# Redesigning a nanobody against a Friedmanniella response regulator

The target was a response regulator receiver domain-containing protein from Friedmanniella, possibly a single domain of it.

Target sequence: MIRVLVADDHPFVRAGVAELLKSAEGVELVGQCADGAEVVQVADALEPDVIVMDVDTPVQSGFEATRQLMSRHPDLRVIILSVSVVTGGGPAMAARAGAVGYILKGQPAHLLEAVRAVAAGGTAWPPTFTPPTNEAEPGR

Starting nanobody, numbered sequentially along the chain: QVQLQESGGGLVQAGGSLRLSCAVSGITVSDAQMYWYRQAPGKQRELVAIIETSGRLAYADSAKGRFTISRDNTKNTVYLQMDNLKPEDTAVYYCNANDLADFYWGQGTQVTVSS

This is the structural model for those sequences.
């Protein structure tokens, strides 16, 4: 059973993601919250396996929340939701914050596959993005 | 149509106890994730406790060992039992519900703990 927390300040997007996850086998929606001000506290209390994190407004608060989450819970798996892969270098920023996936809000059908993949230790990046590795960033 | 009404706040001496209630109408509390938050003046809103739809309980570190969240499905009400209260617990306490359609907030109830 994969325990999932959803953090999104847009009520219709949050409700749609929640409905998708609640109907899925092997996945439990254990909590929902509006965004980054609450997600770290809620994650500390709930201890989810996966967080689905919206960063669309403002993008930096969701990335900052991800950094805080990863420092406190190194085993946690964070998937970022956004409207576009091209805005603000989104997938690169997500990877630097410690996220393991980046999904477009316009493609919610991919979200469930992403949740399952990251819970199993994999990643969920857009096909056009190759995340950096420590071996790929010499001298940085 | 969905309404959450907190009650049970007030003035209490340090070391005392209060029980907050959140009466809910328009949704069923066992079908929602129910939260207690609090907010002191000039501070960010802080999580206190969660009861998941499954009935599992979760607490913020500041609440563990002193506060207990519970629900009564026959009264459609969620409670927060607060024991060994301290001045730093002074805040407005809010009930929050989140179901599949939306999330809902109460108006809050003031808790004041004097030293």
């Amino acid at each position: 059973m994969i325990r999932v927390l959803v953090a999104d300040d847009h009520p219709f997007v949050r409700a749609g993601v929640a409905e998708l996850l609640k109907s899925a086998e092997g996945v439990e929606l254990v909590g929902q919250c509006a965004d980054g001000a609450e997600v770290v506290q809620v994650a500390d209390a709930l201890e989810p396996d996966v967080i689905v994190m919206d960063v669309d407004t403002p993008v930096q608060s969701g990335f900052e929340a991800t950094r805080q989450l990863m420092s406190r819970h190194p085993d946690l798996r964070v998937i970022i939701l956004s409207v576009s892969v091209v805005t603000g270098g989104g997938p690169a920023m997500a990877a630097r914050a410690g996220a393991v996936g980046y999904i477009l809000k316009g493609q919610p059908a991919h979200l469930l596959e992403a949740v399952r993949a990251v819970a199993a230790g994999g990643t969920a990046w857009p096909p056009t993005f190759t995340p950096p590795t420590n071996e790929a960033e010499p001298g940085r | 149509q969905v309404q959450l009404q907190e009650s049970g706040g007030g003035l209490v001496q340090a070391g005392g106890s209060l029980r907050l209630s959140c009466a809910v109408s328009g949704i069923t509390v066992s079908d929602a994730q129910m939260y207690w938050y609090r907010q002191a003046p000039g501070k960010q809103r802080e999580l206190v406790a969660i009861i998941e739809t499954s009935g599992r309980l979760a607490y913020a570190d500041s609440a563990k060992g002193r506060f207990t969240i519970s629900r009564d499905n026959t009264k459609n009400t969620v409670y927060l039992q607060m024991d060994n209260l301290k001045p730093e617990d002074t805040a407005v306490y809010y009930c929050n519900a989140n179901d599949l359609a939306d999330f809902y907030w109460g108006q809050g109830t003031q808790v004041t703990v004097s030293s």

All structures and binding outcomes here are computational predictions, and none comes from an assay.

## Step 1: E52→I

In the starting design, our first template, CDR2 residue E52 formed a salt bridge with the target's R3 and packed against its V30 and L46, close to the like-charged E28. Compared with the template, the swap brought a large predicted loss of affinity. No reliable pose emerged. Isoleucine cannot pair with arginine, so the salt bridge probably mattered more than any repulsion from E28.

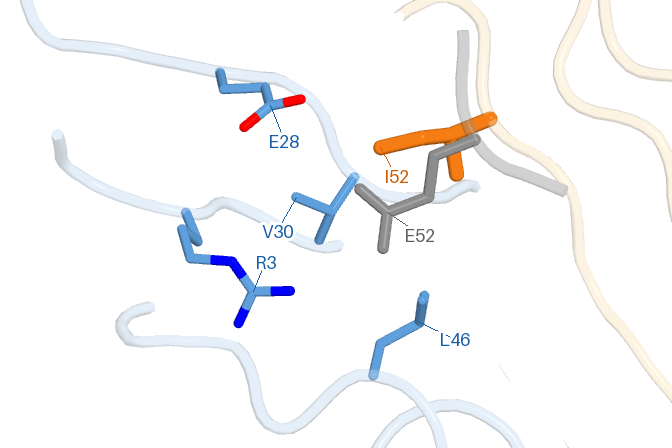
E52→I beside target R3, E28, V30 and L46, with the old side chain gray, the new one orange and target residues blue. Dashes in these pictures mark polar contacts in a single prediction; the text goes by what most predictions agree on, which may be fewer bonds.

## Step 2: A101→L

A101, in CDR3, only grazed the target's A15. The swap gave a worse predicted binder. Leucine likewise just brushed A15, so its bulk bought no packing, though the contacts do not explain the loss.

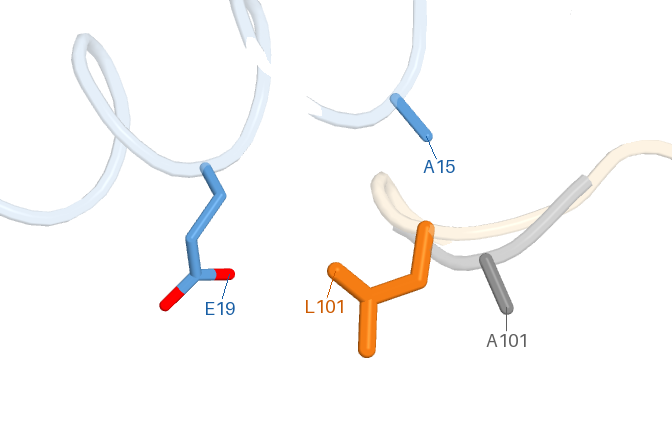
A101→L near target A15 and E19.

## Step 3: Q33→F

Q33, in CDR1, lay against the target's V30 and G31 and hydrogen-bonded to its Q32 and the backbone of L29. The modelled complex was likely tighter than the template's, and this variant became the template. F33 gave up both hydrogen bonds and packed along target L29, V30 and G31, while the binder's L100 lost touch with target K22. Covering this strand with a nonpolar side chain seems to have outweighed the polar contacts.

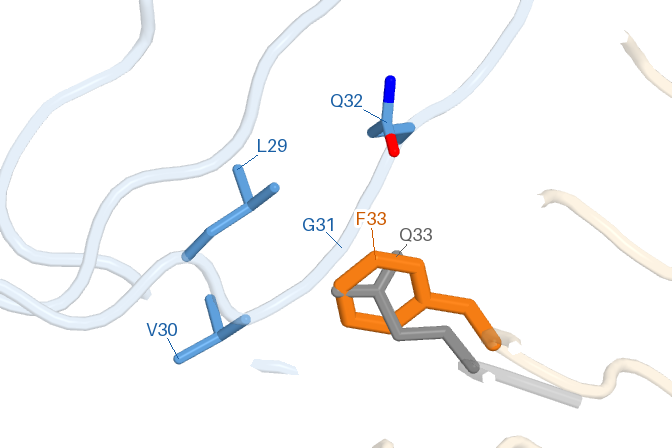
Q33→F against target L29, V30, G31 and Q32.

## Step 4: Y35→F + D99→S + F103→Y

Y35, in CDR1, hydrogen-bonded to the backbone of target Q32 and packed on V42. In CDR3, D99 skimmed target Q32, and F103 rested on target R14, Q32, C33 and A34. Relative to the template, predicted affinity fell sharply. The variant could not be placed with confidence. Removing the Y35 hydroxyl is a plausible cause, but the three swaps cannot be separated.

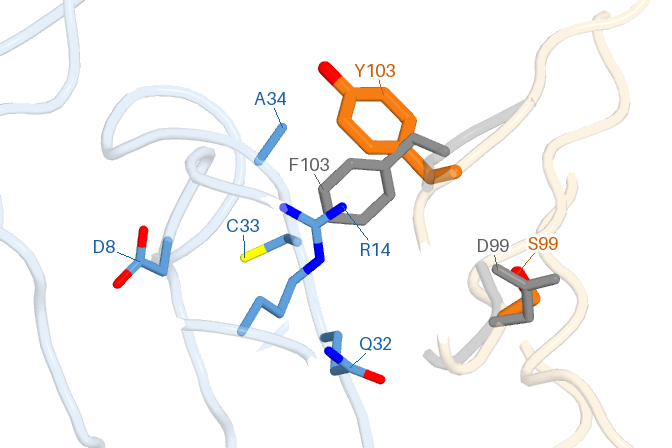
F103→Y and D99→S, laid onto the earlier pose, with target D8, R14, Q32, C33 and A34.

## Step 5: A58→I + N98→Q + A101→I

A58, in CDR2, packed on the target's helical A45 and L46. In CDR3, N98 leaned on target Q32, and A101 was just within reach of target P11 and R14. The result was a much worse predicted binder, with no dependable pose. All three side chains grew, so crowding is a reasonable guess.

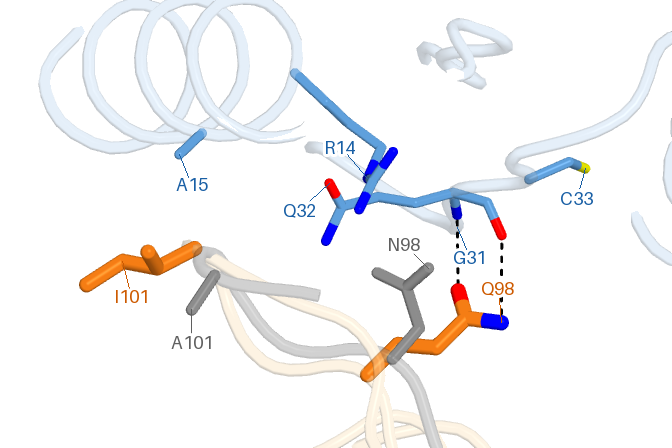
N98→Q and A101→I near target R14, A15, G31, Q32 and C33.

## Step 6: N98→D

N98 still packed against the target's Q32. With aspartate there, the modelled complex was likely looser than the template's. D98 did hydrogen-bond to Q32, but that bond may not have repaid the cost of stripping water from a charged group.

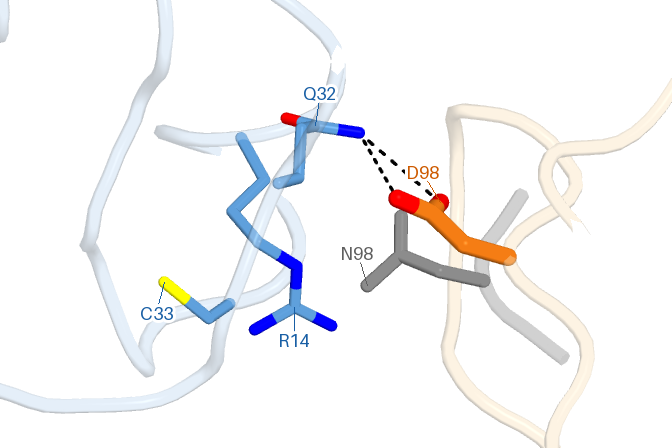
N98→D with target R14, Q32 and C33.

## Step 7: E52→K + R56→M + D99→G

E52 held its salt bridge to target R3, its CDR2 neighbour R56 sat near that same positive charge, and D99 grazed target Q32. Against the template, the variant showed a large computed drop in affinity. Its pose was uncertain. Lysine would put a like charge opposite R3, which fits step 1, although the other swaps may have contributed.

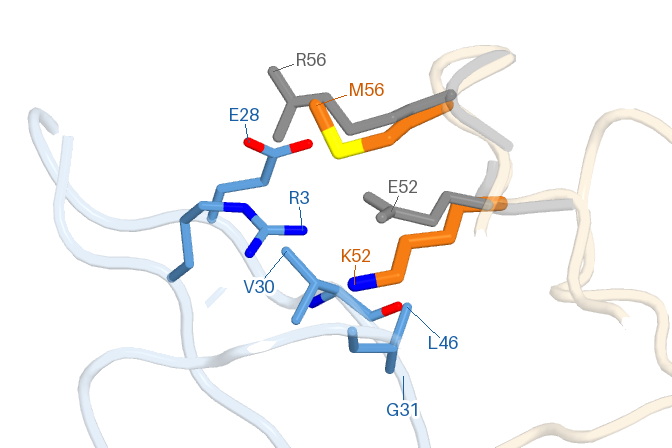
E52→K and R56→M, laid onto the earlier pose, with target R3, E28, V30, G31 and L46.

## Step 8: I50→L + R56→Y + L100→V

In CDR2, I50 packed on target L46 and R56 lay near target R3, while L100 in CDR3 packed on target A18. This made a far worse predicted binder. No convincing complex was found, leaving no contacts to show which swap was responsible.

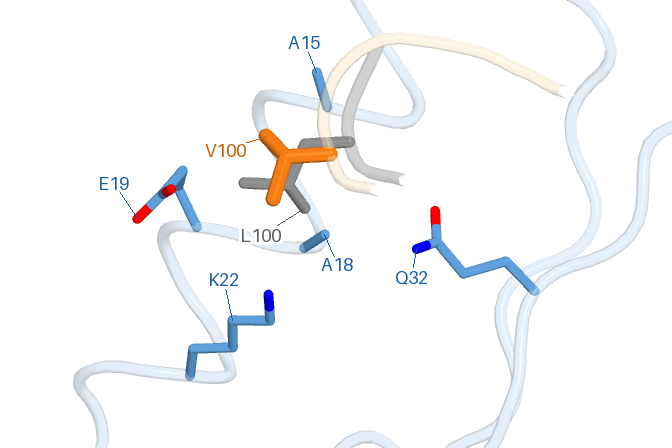
L100→V near target A15, A18, E19, K22 and Q32.

## Step 9: D31→T + Y59→P + L100→V

D31, in CDR1, had no lasting target contact, Y59 in CDR2 brushed target A45, and L100 sat on target A18. The complex was predicted to be tighter than the template's, and all three swaps were carried forward. V100 packed on both A15 and A18 of the target helix, though N98 lost its packing on target Q32. T31 stayed clear of the target, and P59 only skimmed A45.

The shorter valine may fit the helix's alanines well, but the gain belongs to the set. The result also suggests that the CDR2 swaps were the trouble in step 8.

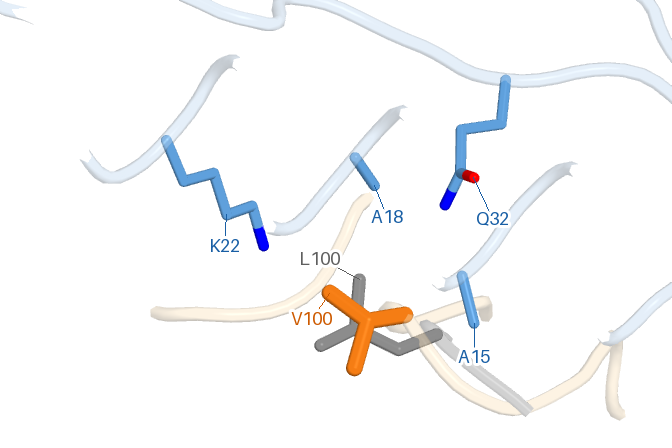
L100→V with target A15, A18, K22 and Q32.

## Step 10: T28→S

T28, in CDR1, made no consistent contact with the target. Predicted affinity was about the same as the template's, and the swap was not kept. Serine stayed off the interface too, so the missing methyl group presumably mattered little.

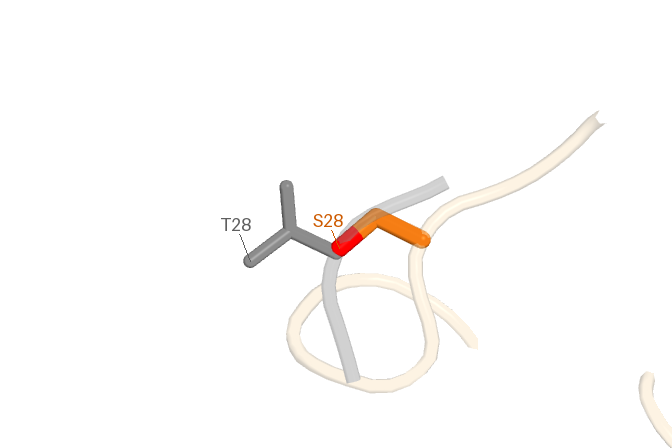
T28→S, with no target residue close enough to draw.

## Step 11: A32→Y

The binder's A32, also in CDR1, had no stable contact with the target. The swap produced a much worse predicted binder. Tyrosine made no lasting contact either, so the contacts leave this result unexplained.

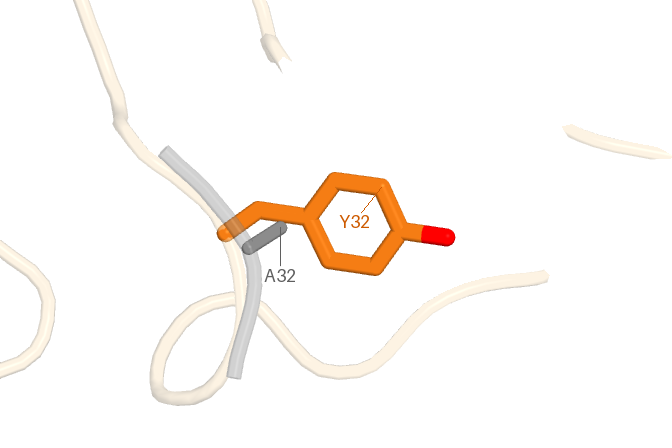
A32→Y, with no target residue near enough to show.

## Step 12: S54→N + A58→F + A101→L

S54, in CDR2, grazed target E28, A58 packed on target A45 and L46, and A101 brushed target P11. The modelled complex was likely far looser than the template's, and its pose was unresolved. A ring at 58 may crowd the helix, but A101→L had already been unfavorable alone.

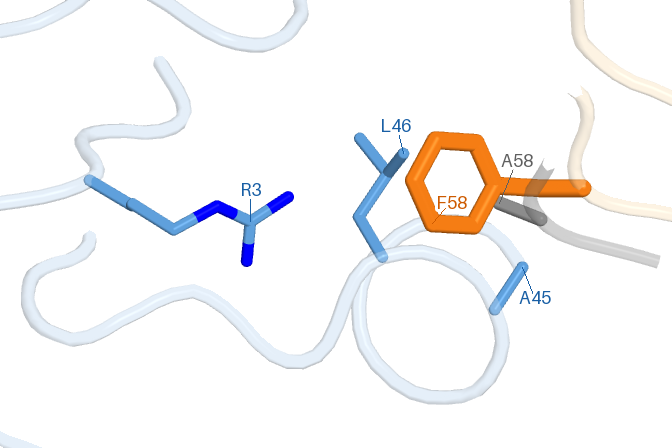
A58→F near target R3, A45 and L46.

## Step 13: F33→K + Y35→N + D102→V

F33 covered the target strand from L29 to Q32, and Y35 kept its bond to the Q32 backbone and its packing on target V42. D102, in CDR3, just reached target R14. Compared with the template, computed affinity dropped steeply. There was no trustworthy pose. Lysine would bring a charge onto a largely nonpolar patch, and asparagine may be too short to replace tyrosine, though neither was tested alone.

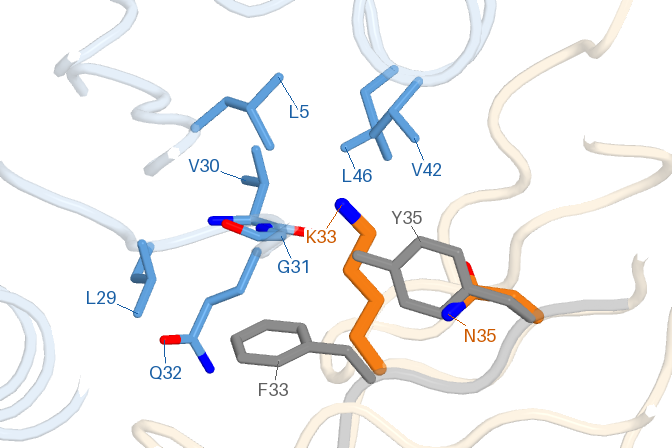
F33→K and Y35→N, laid onto the earlier pose, with target L5, L29, V30, G31, Q32, V42 and L46.

## Step 14: A32→Y + F33→I + F103→I

A32 was off the interface, F33 lay along target L29 to Q32, and F103 packed on target R14, Q32, C33 and A34. Together the swaps gave a better predicted binder, which became the template.

Y32 still made no stable contact, I33 packed on target V30 and G31, and I103 retained only target R14. Elsewhere, R56 gained a salt bridge to target E47, and N98 returned to target Q32. Against that, Y35 lost target V42, V100 lost target A15, and framework D61 approached the like-charged target D44. The two smaller side chains may have let the binder settle differently. Since A32→Y alone had been so costly, its effect apparently depended on the accompanying swaps.

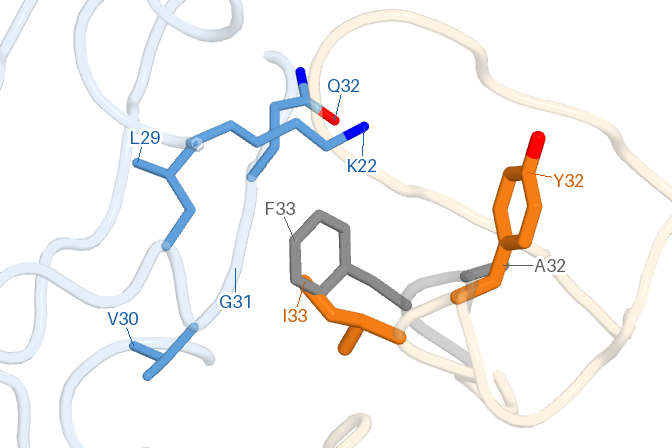
F33→I and A32→Y with target K22, L29, V30, G31 and Q32.

## Step 15: S54→D + V100→A + I103→L

S54 skimmed target E28, and I103 packed on target R14. V100 now sat against target V6, A18 and L29, with its backbone hydrogen-bonded to R14. The predicted complex was much looser than the template's, with no credible pose. Alanine might underfill the site at 100, and aspartate might repel E28, but the swaps were not isolated.

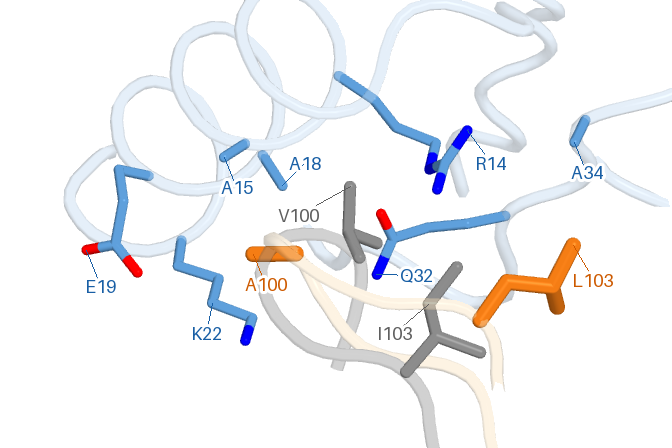
V100→A and I103→L with target R14, A15, A18, E19, K22, Q32 and A34.

## Step 16: I33→V + Y35→F + A58→F

I33 packed on target V30 and G31, Y35 bonded to the backbone of target Q32, and A58 rested on target A45 and L46. Relative to the template, the variant showed a heavy predicted loss of affinity. No pose could be assigned with confidence. It again removed the Y35 hydroxyl and enlarged position 58, and either could have contributed, as could shortening I33.

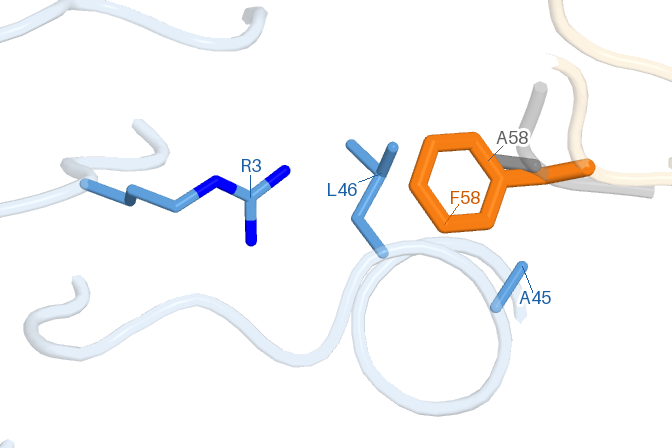
A58→F beside target R3, A45 and L46.

## The final design

The best design was the step 14 template, carrying D31→T + A32→Y + Q33→I + Y59→P + L100→V + F103→I. It was predicted to bind far better than the start, with a confidently modelled interface.

Final sequence: QVQLQESGGGLVQAGGSLRLSCAVSGITVSTYIMYWYRQAPGKQRELVAIIETSGRLAPADSAKGRFTISRDNTKNTVYLQMDNLKPEDTAVYYCNANDVADIYWGQGTQVTVSS

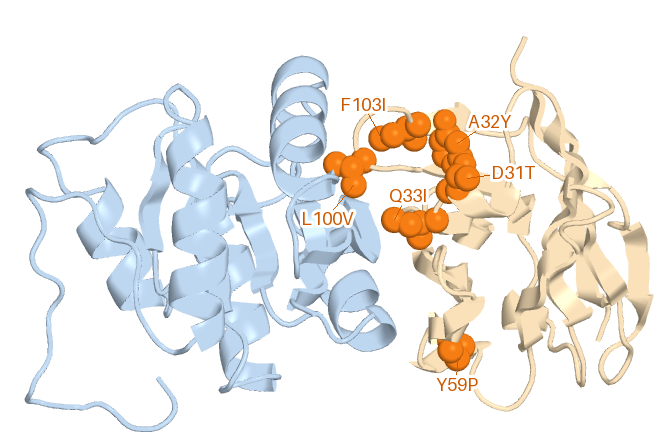
The whole final complex, with the target pale blue, the binder pale orange and side chains that differ from the start as orange spheres.

## What this target wants

The predictions favor a nonpolar side chain at binder position 33, over the target's V30 and G31, and a compact hydrophobic one such as valine at 100, against its V6, A18 and L29. Position 103 packed on target R14 as either phenylalanine or isoleucine. I50 and A58 met the target helix at L46, and framework L47 lay on target Q41 and V42.

Around this packing, the predictions favor keeping E52 acidic to pair with target R3, Y35 to reach the backbone of target Q32, and N98 neutral beside that glutamine. The final model also had salt bridges from R45, R56 and D99 to the target's E38, E47 and K22, respectively.

The clearest swaps to avoid, each predicted to weaken binding alone, were E52→I, N98→D and A101→L. Replacing Y35 or enlarging A58 always accompanied large predicted losses, but only in combinations. A32→Y was tolerated only alongside isoleucines at 33 and 103, so the predictions favor carrying those three together.